# Reading a minibinder's interface with D,D-heptose 1,7-bisphosphate phosphatase

The target, D,D-heptose 1,7-bisphosphate phosphatase from Bacteroidota: MVRNVIFLDRDGVINNNSLYYVYKPQDVVFNDGVFETLNIIQQKGFEYIVISNQSGISKGIYSKHDVEKVHNFMKQEFNKHSINILEFYYCTHHPEVENCLCRKPQTLLIEKAVARFNIDVSQSYFVGDKQTDLETAVNYGITPVLIEPNSNLKTIIGKIKFES

The starting minibinder, 67 residues long: MLTEVERFDNALNKFGIDITKYTDEEIIEGARQALKDSLNNEPDDAEFIEYQLGRYKVLLKKLKALQ

This is the structural model for those sequences.
Amino acid sequence: MVRNVIFLDRDGVINNNSLYYVYKPQDVVFNDGVFETLNIIQQKGFEYIVISNQSGISKGIYSKHDVEKVHNFMKQEFNKHSINILEFYYCTHHPEVENCLCRKPQTLLIEKAVARFNIDVSQSYFVGDKQTDLETAVNYGITPVLIEPNSNLKTIIGKIKFES
Amino acid sequence: MLTEVERFDNALNKFGIDITKYTDEEIIEGARQALKDSLNNEPDDAEFIEYQLGRYKVLLKKLKALQ
Repeated sequence: MVRNVIFLDRDGVINNNSLYYVYKPQDVVFNDGVFETLNIIQQKGFEYIVISNQSGISKGIYSKHDVEKVHNFMKQEFNKHSINILEFYYCTHHPEVENCLCRKPQTLLIEKAVARFNIDVSQSYFVGDKQTDLETAVNYGITPVLIEPNSNLKTIIGKIKFES
Repeated sequence: MLTEVERFDNALNKFGIDITKYTDEEIIEGARQALKDSLNNEPDDAEFIEYQLGRYKVLLKKLKALQ
């Protein structure tokens, strides 16, 4: 089964990032248009994978368990809207603390997703709000869609090519 | 735009690995540990790690051939 995927950054795309570190379910504020937009795009044959840098873990601000609670909460909220997230991948590292292969703009987490899910990269997109997201997409060779942080996600619809 | 070999070279440099000082096996074993550390927020990825190491072996040979 070949999949068309929208890769999504988490903070600033899915959820408001004004708190900088969002690691408690009660602090998650979904950005405007997220559920409506992802429903529209999913009905056009796309699926979703979340890729994020969660460097607060290596800085000791929150734990891997905290991040997984947030991801489970988000998955449940998406399921209420009939939106399926295939997987949440995240980097736990901060470059001031440790070296890794997975922190964006490195492409390891996309590579893992493509190997696991049989993704058609040519029909897939990476949506992000930061230069590092653009660089990740370019480094891997997947079409980037850059948005303003915390903007209404509906703006991406015109930037994605749907089957005619 | 960076090629796959260039990205691999950048990763080696980030970890401070001089490919002229180490055998391929030594570099690949170091890469195994770096992959384990980088994927530690996921369920057991042993199968993906071996797949990725196979790719790294090819890239390492290409990189050394450019020396």

The target site combines a loop region, including His93 and Asn99 through Cys102, with a helix bearing Leu108, Glu111, Lys112 and Ala115. Binder helices 1 and 2 meet the loop, while helix 3 lies against the target helix. Binder Arg7 also reaches target Asn139.

Every verdict here is a prediction from a modelled interface score, with structures and outcomes alike computed rather than measured. Each variant is built from and compared with the baseline, the best design so far, and changes always refer to the binder.

## Around target Lys112 and binder helix 2

What does D45Y do in helix 3? The variant is far inferior by the score. Binder Asp45 forms a salt bridge with target Lys112, which neutral, bulky tyrosine cannot make. That loss is a plausible cause, though the variant has no reliable modelled placement to inspect.

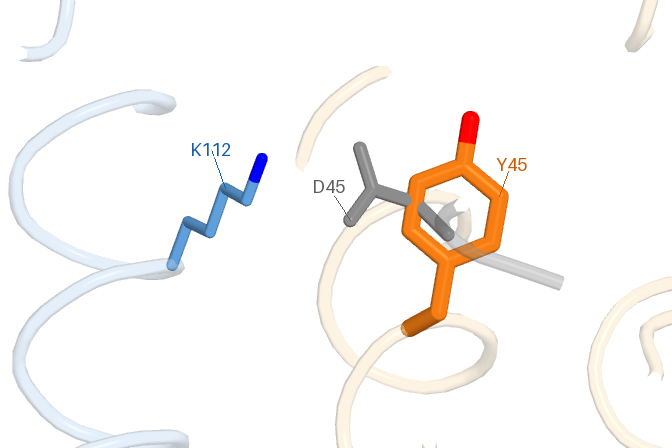
D45Y beside target Lys112, with the old side chain gray, the new one orange and the target blue. Here and below, any dashes link polar atoms that lie close in one sampled model; the text goes by what most predictions agree on, which may be fewer bonds.

How do M1L and S38V fare together? By the score, they are far inferior. Binder Met1 only grazes target Val138, whereas Ser38 in helix 2 hydrogen-bonds to the backbone of target Leu101 and rests against Leu101 and Cys102. Valine lacks serine's hydroxyl, but the new complex is uncertain and neither change is tested alone.

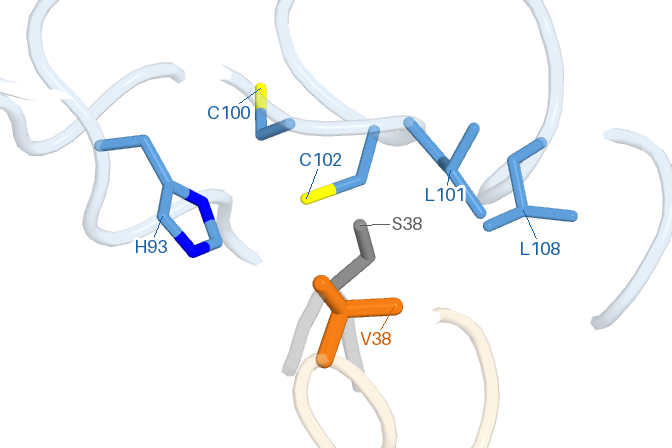
S38V among target His93, Cys100, Leu101, Cys102 and Leu108.

What follows from E42G, in the loop after helix 2? The score rates it far inferior, and no dependable binding arrangement emerges. Binder Glu42 pairs with target Lys112 while lying near the like-charged target Glu87. Losing the salt bridge, or loosening the loop with glycine, may outweigh any relief from repulsion.

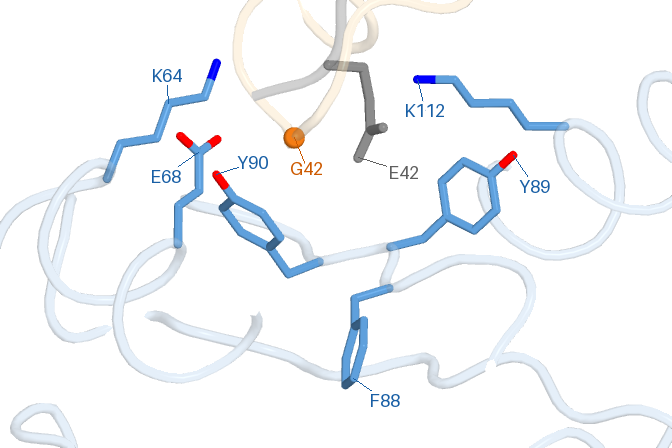
E42G with nearby target residues, including Lys64, Glu68 and Lys112.

How does L39E in helix 2 compare? It is far inferior by the score. Binder Leu39 lies against target Leu108, and with glutamate there the binder cannot be placed with confidence. Putting a charge against this hydrophobic surface is probably costly.

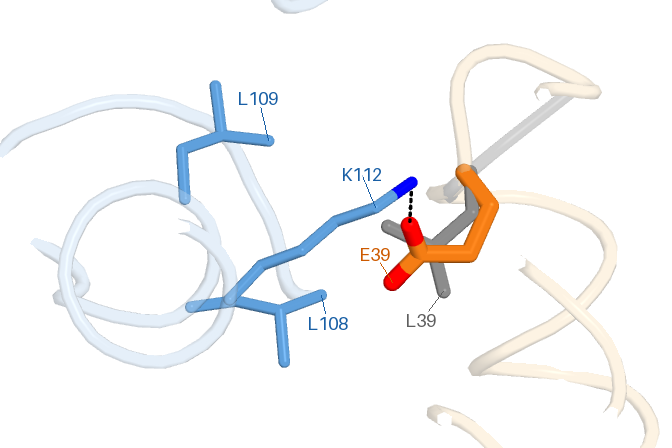
L39E near target Leu108, Leu109 and Lys112.

What happens with A34F, also in helix 2? The variant is inferior by the score. Both side chains touch target Leu101, but binder Phe15 now loses its contact with target Cys100. The added ring may crowd the neighbouring packing.

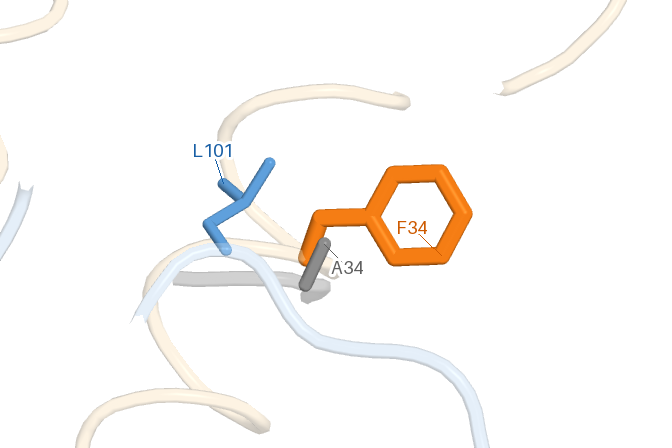
A34F beside target Leu101.

And A34L combined with N41G? This pair is inferior by the score. Binder Leu34 retains the contact with target Leu101, while binder loop position 41 has no stable partner before or after. Binder Phe15 again loses target Cys100, suggesting crowding at position 34, although the glycine could contribute.

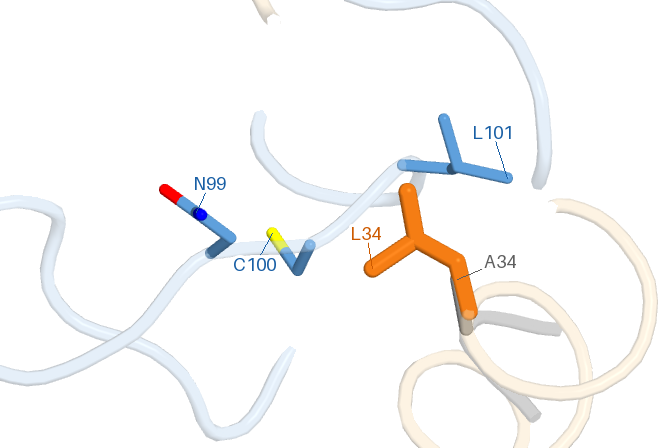
A34L near target Asn99, Cys100 and Leu101.

What does D45E do in helix 3? It is superior by the score and becomes the baseline. Glutamate keeps the salt bridge to target Lys112, and its extra methylene may allow a more comfortable geometry. Elsewhere, binder Leu2 gains a backbone-to-backbone hydrogen bond with target Asn139, and binder Asn40 meets target Lys64.

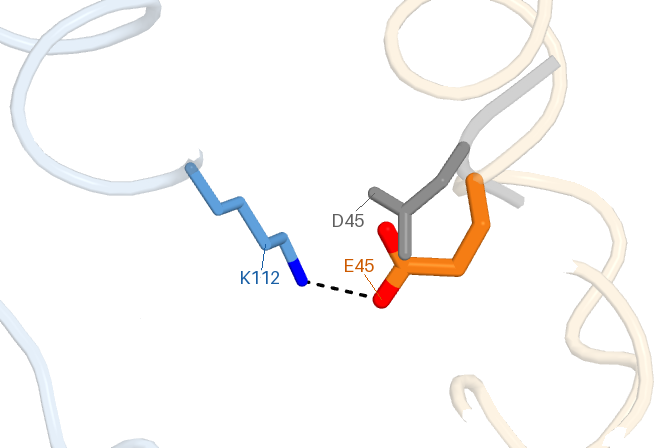
D45E beside target Lys112.

## The surface around target Leu101

How does F15P in helix 1 fare? By the score, it is far inferior. Binder Phe15 covers target Asn99, Cys100 and Leu101, whereas proline makes no lasting contact. Binder Glu42 regains a salt bridge to target Lys112, but binder Arg7 and Lys14 lose hydrogen bonds to target Asn139 and Asn99, respectively. Proline lacks a backbone NH and may distort the helix carrying them.

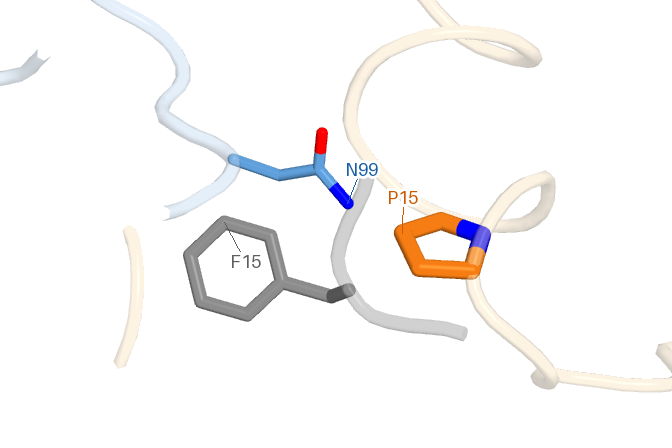
F15P near target Asn99, with the old binder laid onto the new pose.

What comes of L35M in helix 2? The variant is far inferior by the score. Binder Leu35 spans target Leu101 and Leu108, but methionine keeps only Leu108. Hydrogen bonds from binder Lys14 to target Asn99 and binder Asn40 to target Thr92 also disappear. Leucine's branched shape seems to matter beyond its hydrophobicity.

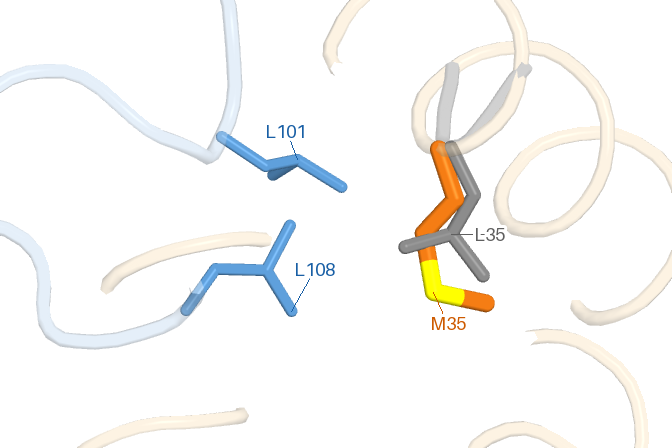
L35M with target Leu101 and Leu108.

Where does F15T rank? It is inferior by the score. The smaller threonine still reaches target Leu101 but gives up Asn99 and Cys100, and binder Lys14 loses its backbone hydrogen bond to target Asn99. As with proline, reduced coverage of the target loop is a likely cost.

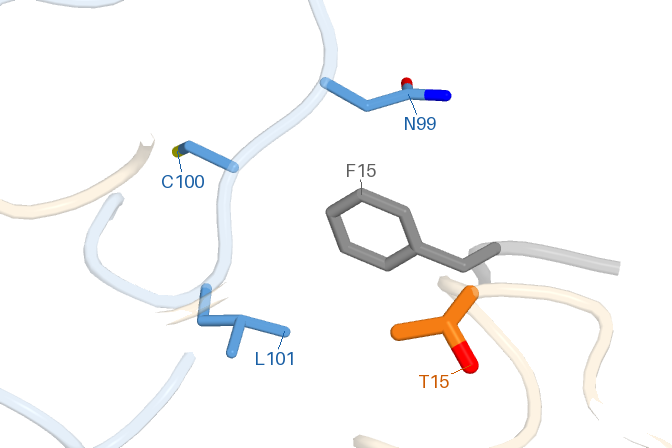
F15T beside target Asn99, Cys100 and Leu101.

What about L35W? The score rates it far inferior, and the model finds no convincing fit. Tryptophan may be too large for the space binder Leu35 occupies against target Leu101 and Leu108. Together with the methionine variant, this points to a strict shape preference.

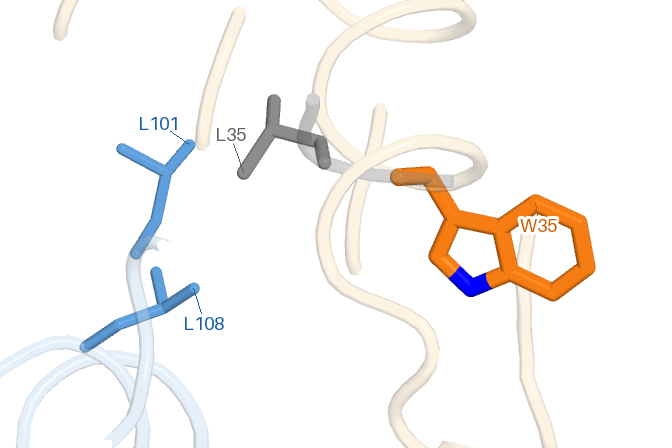
L35W with target Leu101 and Leu108.

How does S38N in helix 2 compare? It is far inferior by the score. Asparagine keeps the hydrogen bond to the target Leu101 backbone and extends packing from Cys102 to Cys100 and Leu101, so local contacts do not explain the result. Farther away, binder Met1 and Leu2 lose target Gly141 and Asn139, perhaps because the binder shifts.

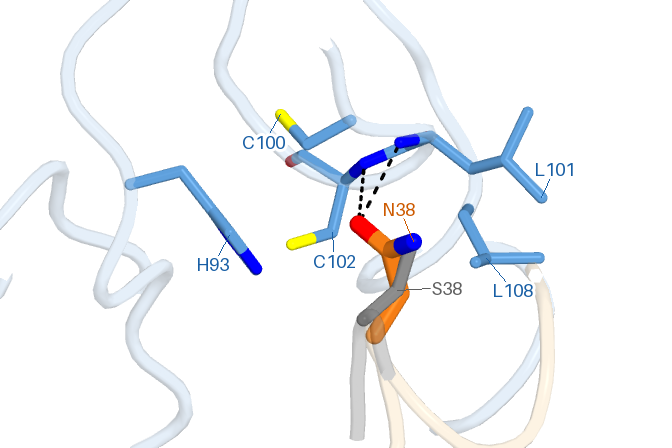
S38N among target His93, Cys100, Leu101, Cys102 and Leu108.

## The target helix from Leu108 to Ala115

What do A34K and Y51L do together? By the score, the variant is far inferior. Binder Lys34 still touches target Leu101, bringing a charge near a hydrophobic side chain. In helix 3, leucine loses the contact binder Tyr51 makes with target Ala115. The binder's N-terminus also sheds contacts, and either change could be responsible.

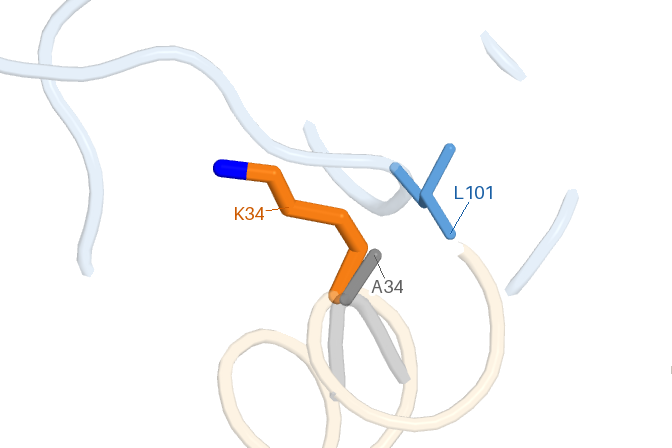
A34K beside target Leu101.

How do K14T in helix 1 and F48W in helix 3 fare? They are far inferior by the score. Binder Lys14 hydrogen-bonds to target Asn99 and Cys100 and leans on Gln106, all of which threonine merely brushes. Binder Phe48 contacts target Leu108, Glu111, Lys112 and Ala115, while tryptophan retains only Leu108 and Lys112. Both positions lose contacts, so their effects cannot be separated.

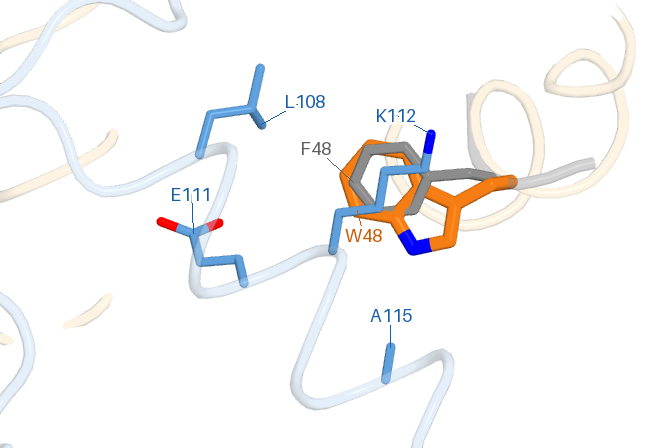
F48W against target Leu108, Glu111, Lys112 and Ala115.

What follows from A34I with F48M? The pair is far inferior by the score, with no trustworthy model of the complex. Isoleucine adds bulk where binder Ala34 meets target Leu101, and methionine replaces the flat ring lying along the target helix. Either might spoil the fit.

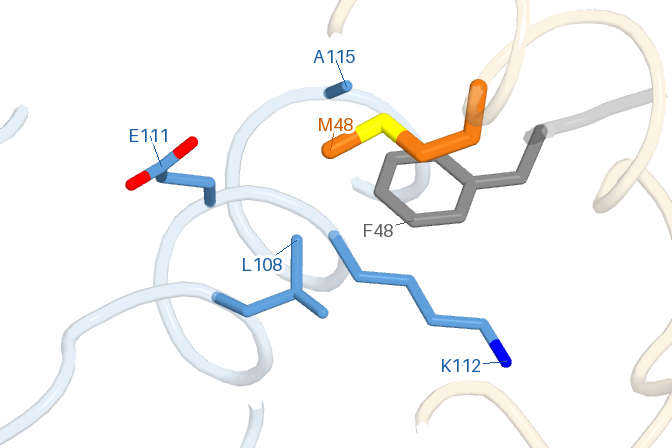
F48M with target Leu108, Glu111, Lys112 and Ala115.

And F48Q with Q52K, both in helix 3? The score places this variant far below the baseline, and its position on the target is uncertain. Glutamine makes a hydrophobic contact point polar, while lysine replaces binder Gln52, which touches target Leu108 and hydrogen-bonds to Glu111. Lysine could in principle pair with that glutamate, but its own effect is unknown.

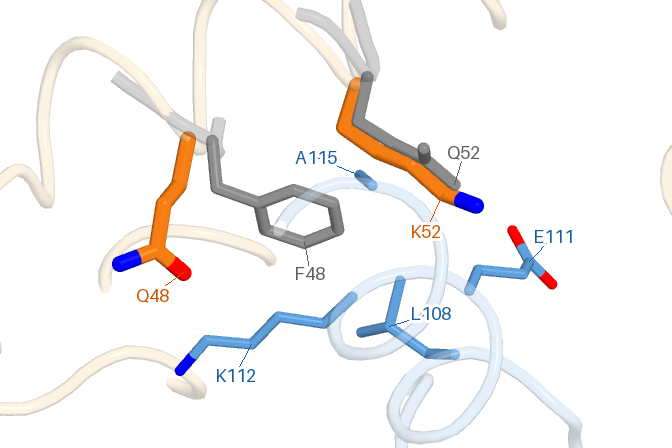
F48Q and Q52K near target Leu108, Glu111, Lys112 and Ala115, with the variant laid onto the earlier design's pose.

## The target loop from Thr92 to Asn99

What does D37Q do in helix 2? It is superior by the score and joins D45E in the baseline. The binder keeps its backbone hydrogen bond to target His93, and glutamine adds one to the backbone of target Asn99. Unlike aspartate, this longer side chain can donate a hydrogen bond, which may outweigh the packing lost elsewhere with target Lys64, Cys102 and Leu108.

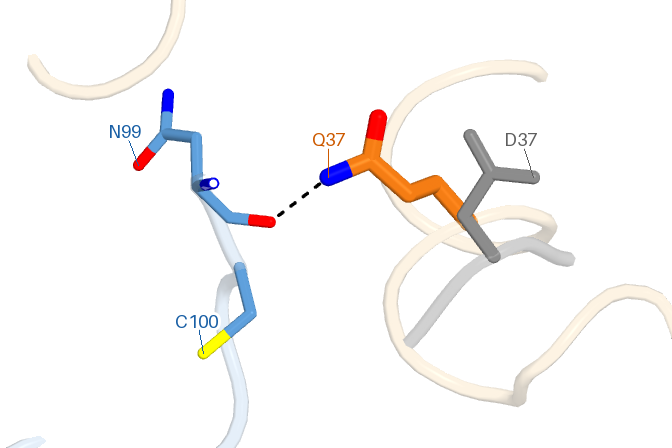
D37Q near target Asn99 and Cys100.

How does N40T fare in the loop after helix 2? The variant is far inferior by the score. Binder Asn40 hydrogen-bonds to target Thr92 and His93, whereas threonine makes neither bond and rests against target Lys64. Its short side chain probably cannot reproduce the amide's reach and geometry.

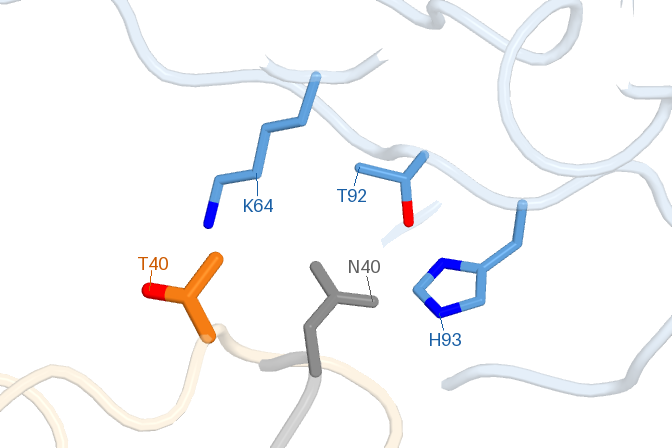
N40T among target Lys64, Thr92 and His93.

What comes of M1G with K14I? By the score, the pair is superior, and both changes enter the baseline. Binder Gly1 gives up methionine's contact with target Gly141 and only skims Val138 and Asn139. Binder Ile14 loses lysine's side-chain hydrogen bond to target Asn99 but keeps the backbone one, and adds target Gln106 to its packing against Asn99 and Leu101. That broader packing may help, though neither change can be credited alone.

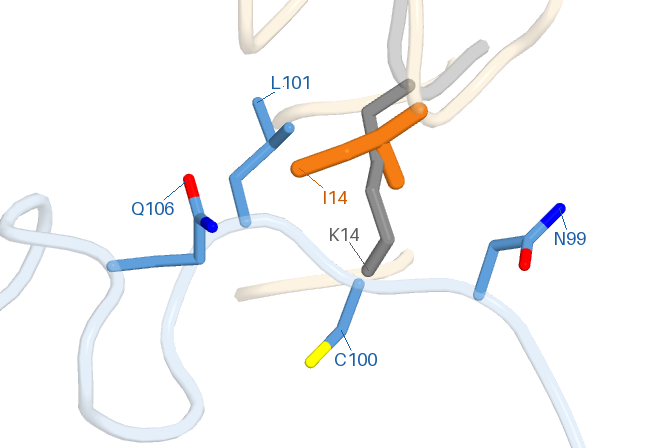
K14I beside target Asn99, Cys100, Leu101 and Gln106.

## The whole interface

The best design carries M1G, K14I, D37Q and D45E. It is far superior to the start by the score, and its interface is predicted with confidence.

Its sequence: GLTEVERFDNALNIFGIDITKYTDEEIIEGARQALKQSLNNEPDEAEFIEYQLGRYKVLLKKLKALQ

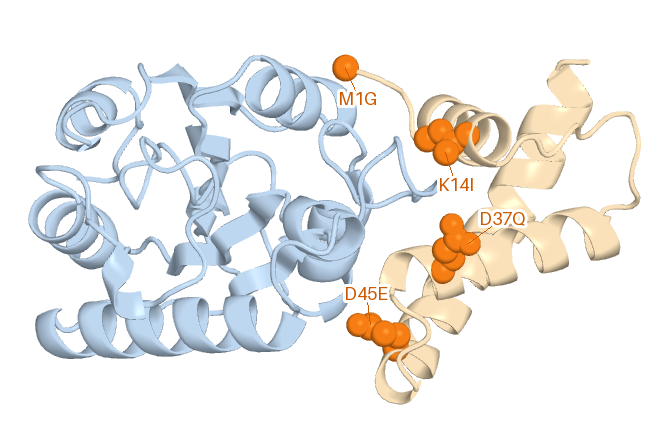
The final complex, with the target pale blue, the binder pale orange and side chains that differ from the start as orange spheres.

The predictions favor closely fitted hydrophobic side chains over target Leu101 and Leu108: phenylalanine at binder position 15 and leucine at 35 and 39. Binder Phe48 and Tyr51 cover the target helix, and Ile14 extends the packing over the loop, although these positions are tested only in paired changes. Small residues are preferred at binder positions 34 and 38, as alanine and serine.

Around this core, the predictions favor polar groups with suitable reach: binder Glu45 for target Lys112, binder Gln37 for the target Asn99 backbone, and binder Asn40 for target Thr92 and His93. The best design also has hydrogen bonds from binder Leu2 and Arg7 to target Asn139, and from binder Gln52 to target Glu111.

In the binder, the predictions argue against proline at 15, added bulk at 34 or 38, a negative charge at 39, and replacing the acids at 42 and 45 with glycine and tyrosine, respectively. Even swaps within a chemical class, such as L35M and N40T, carry large predicted costs, so shape deserves as much attention as polarity.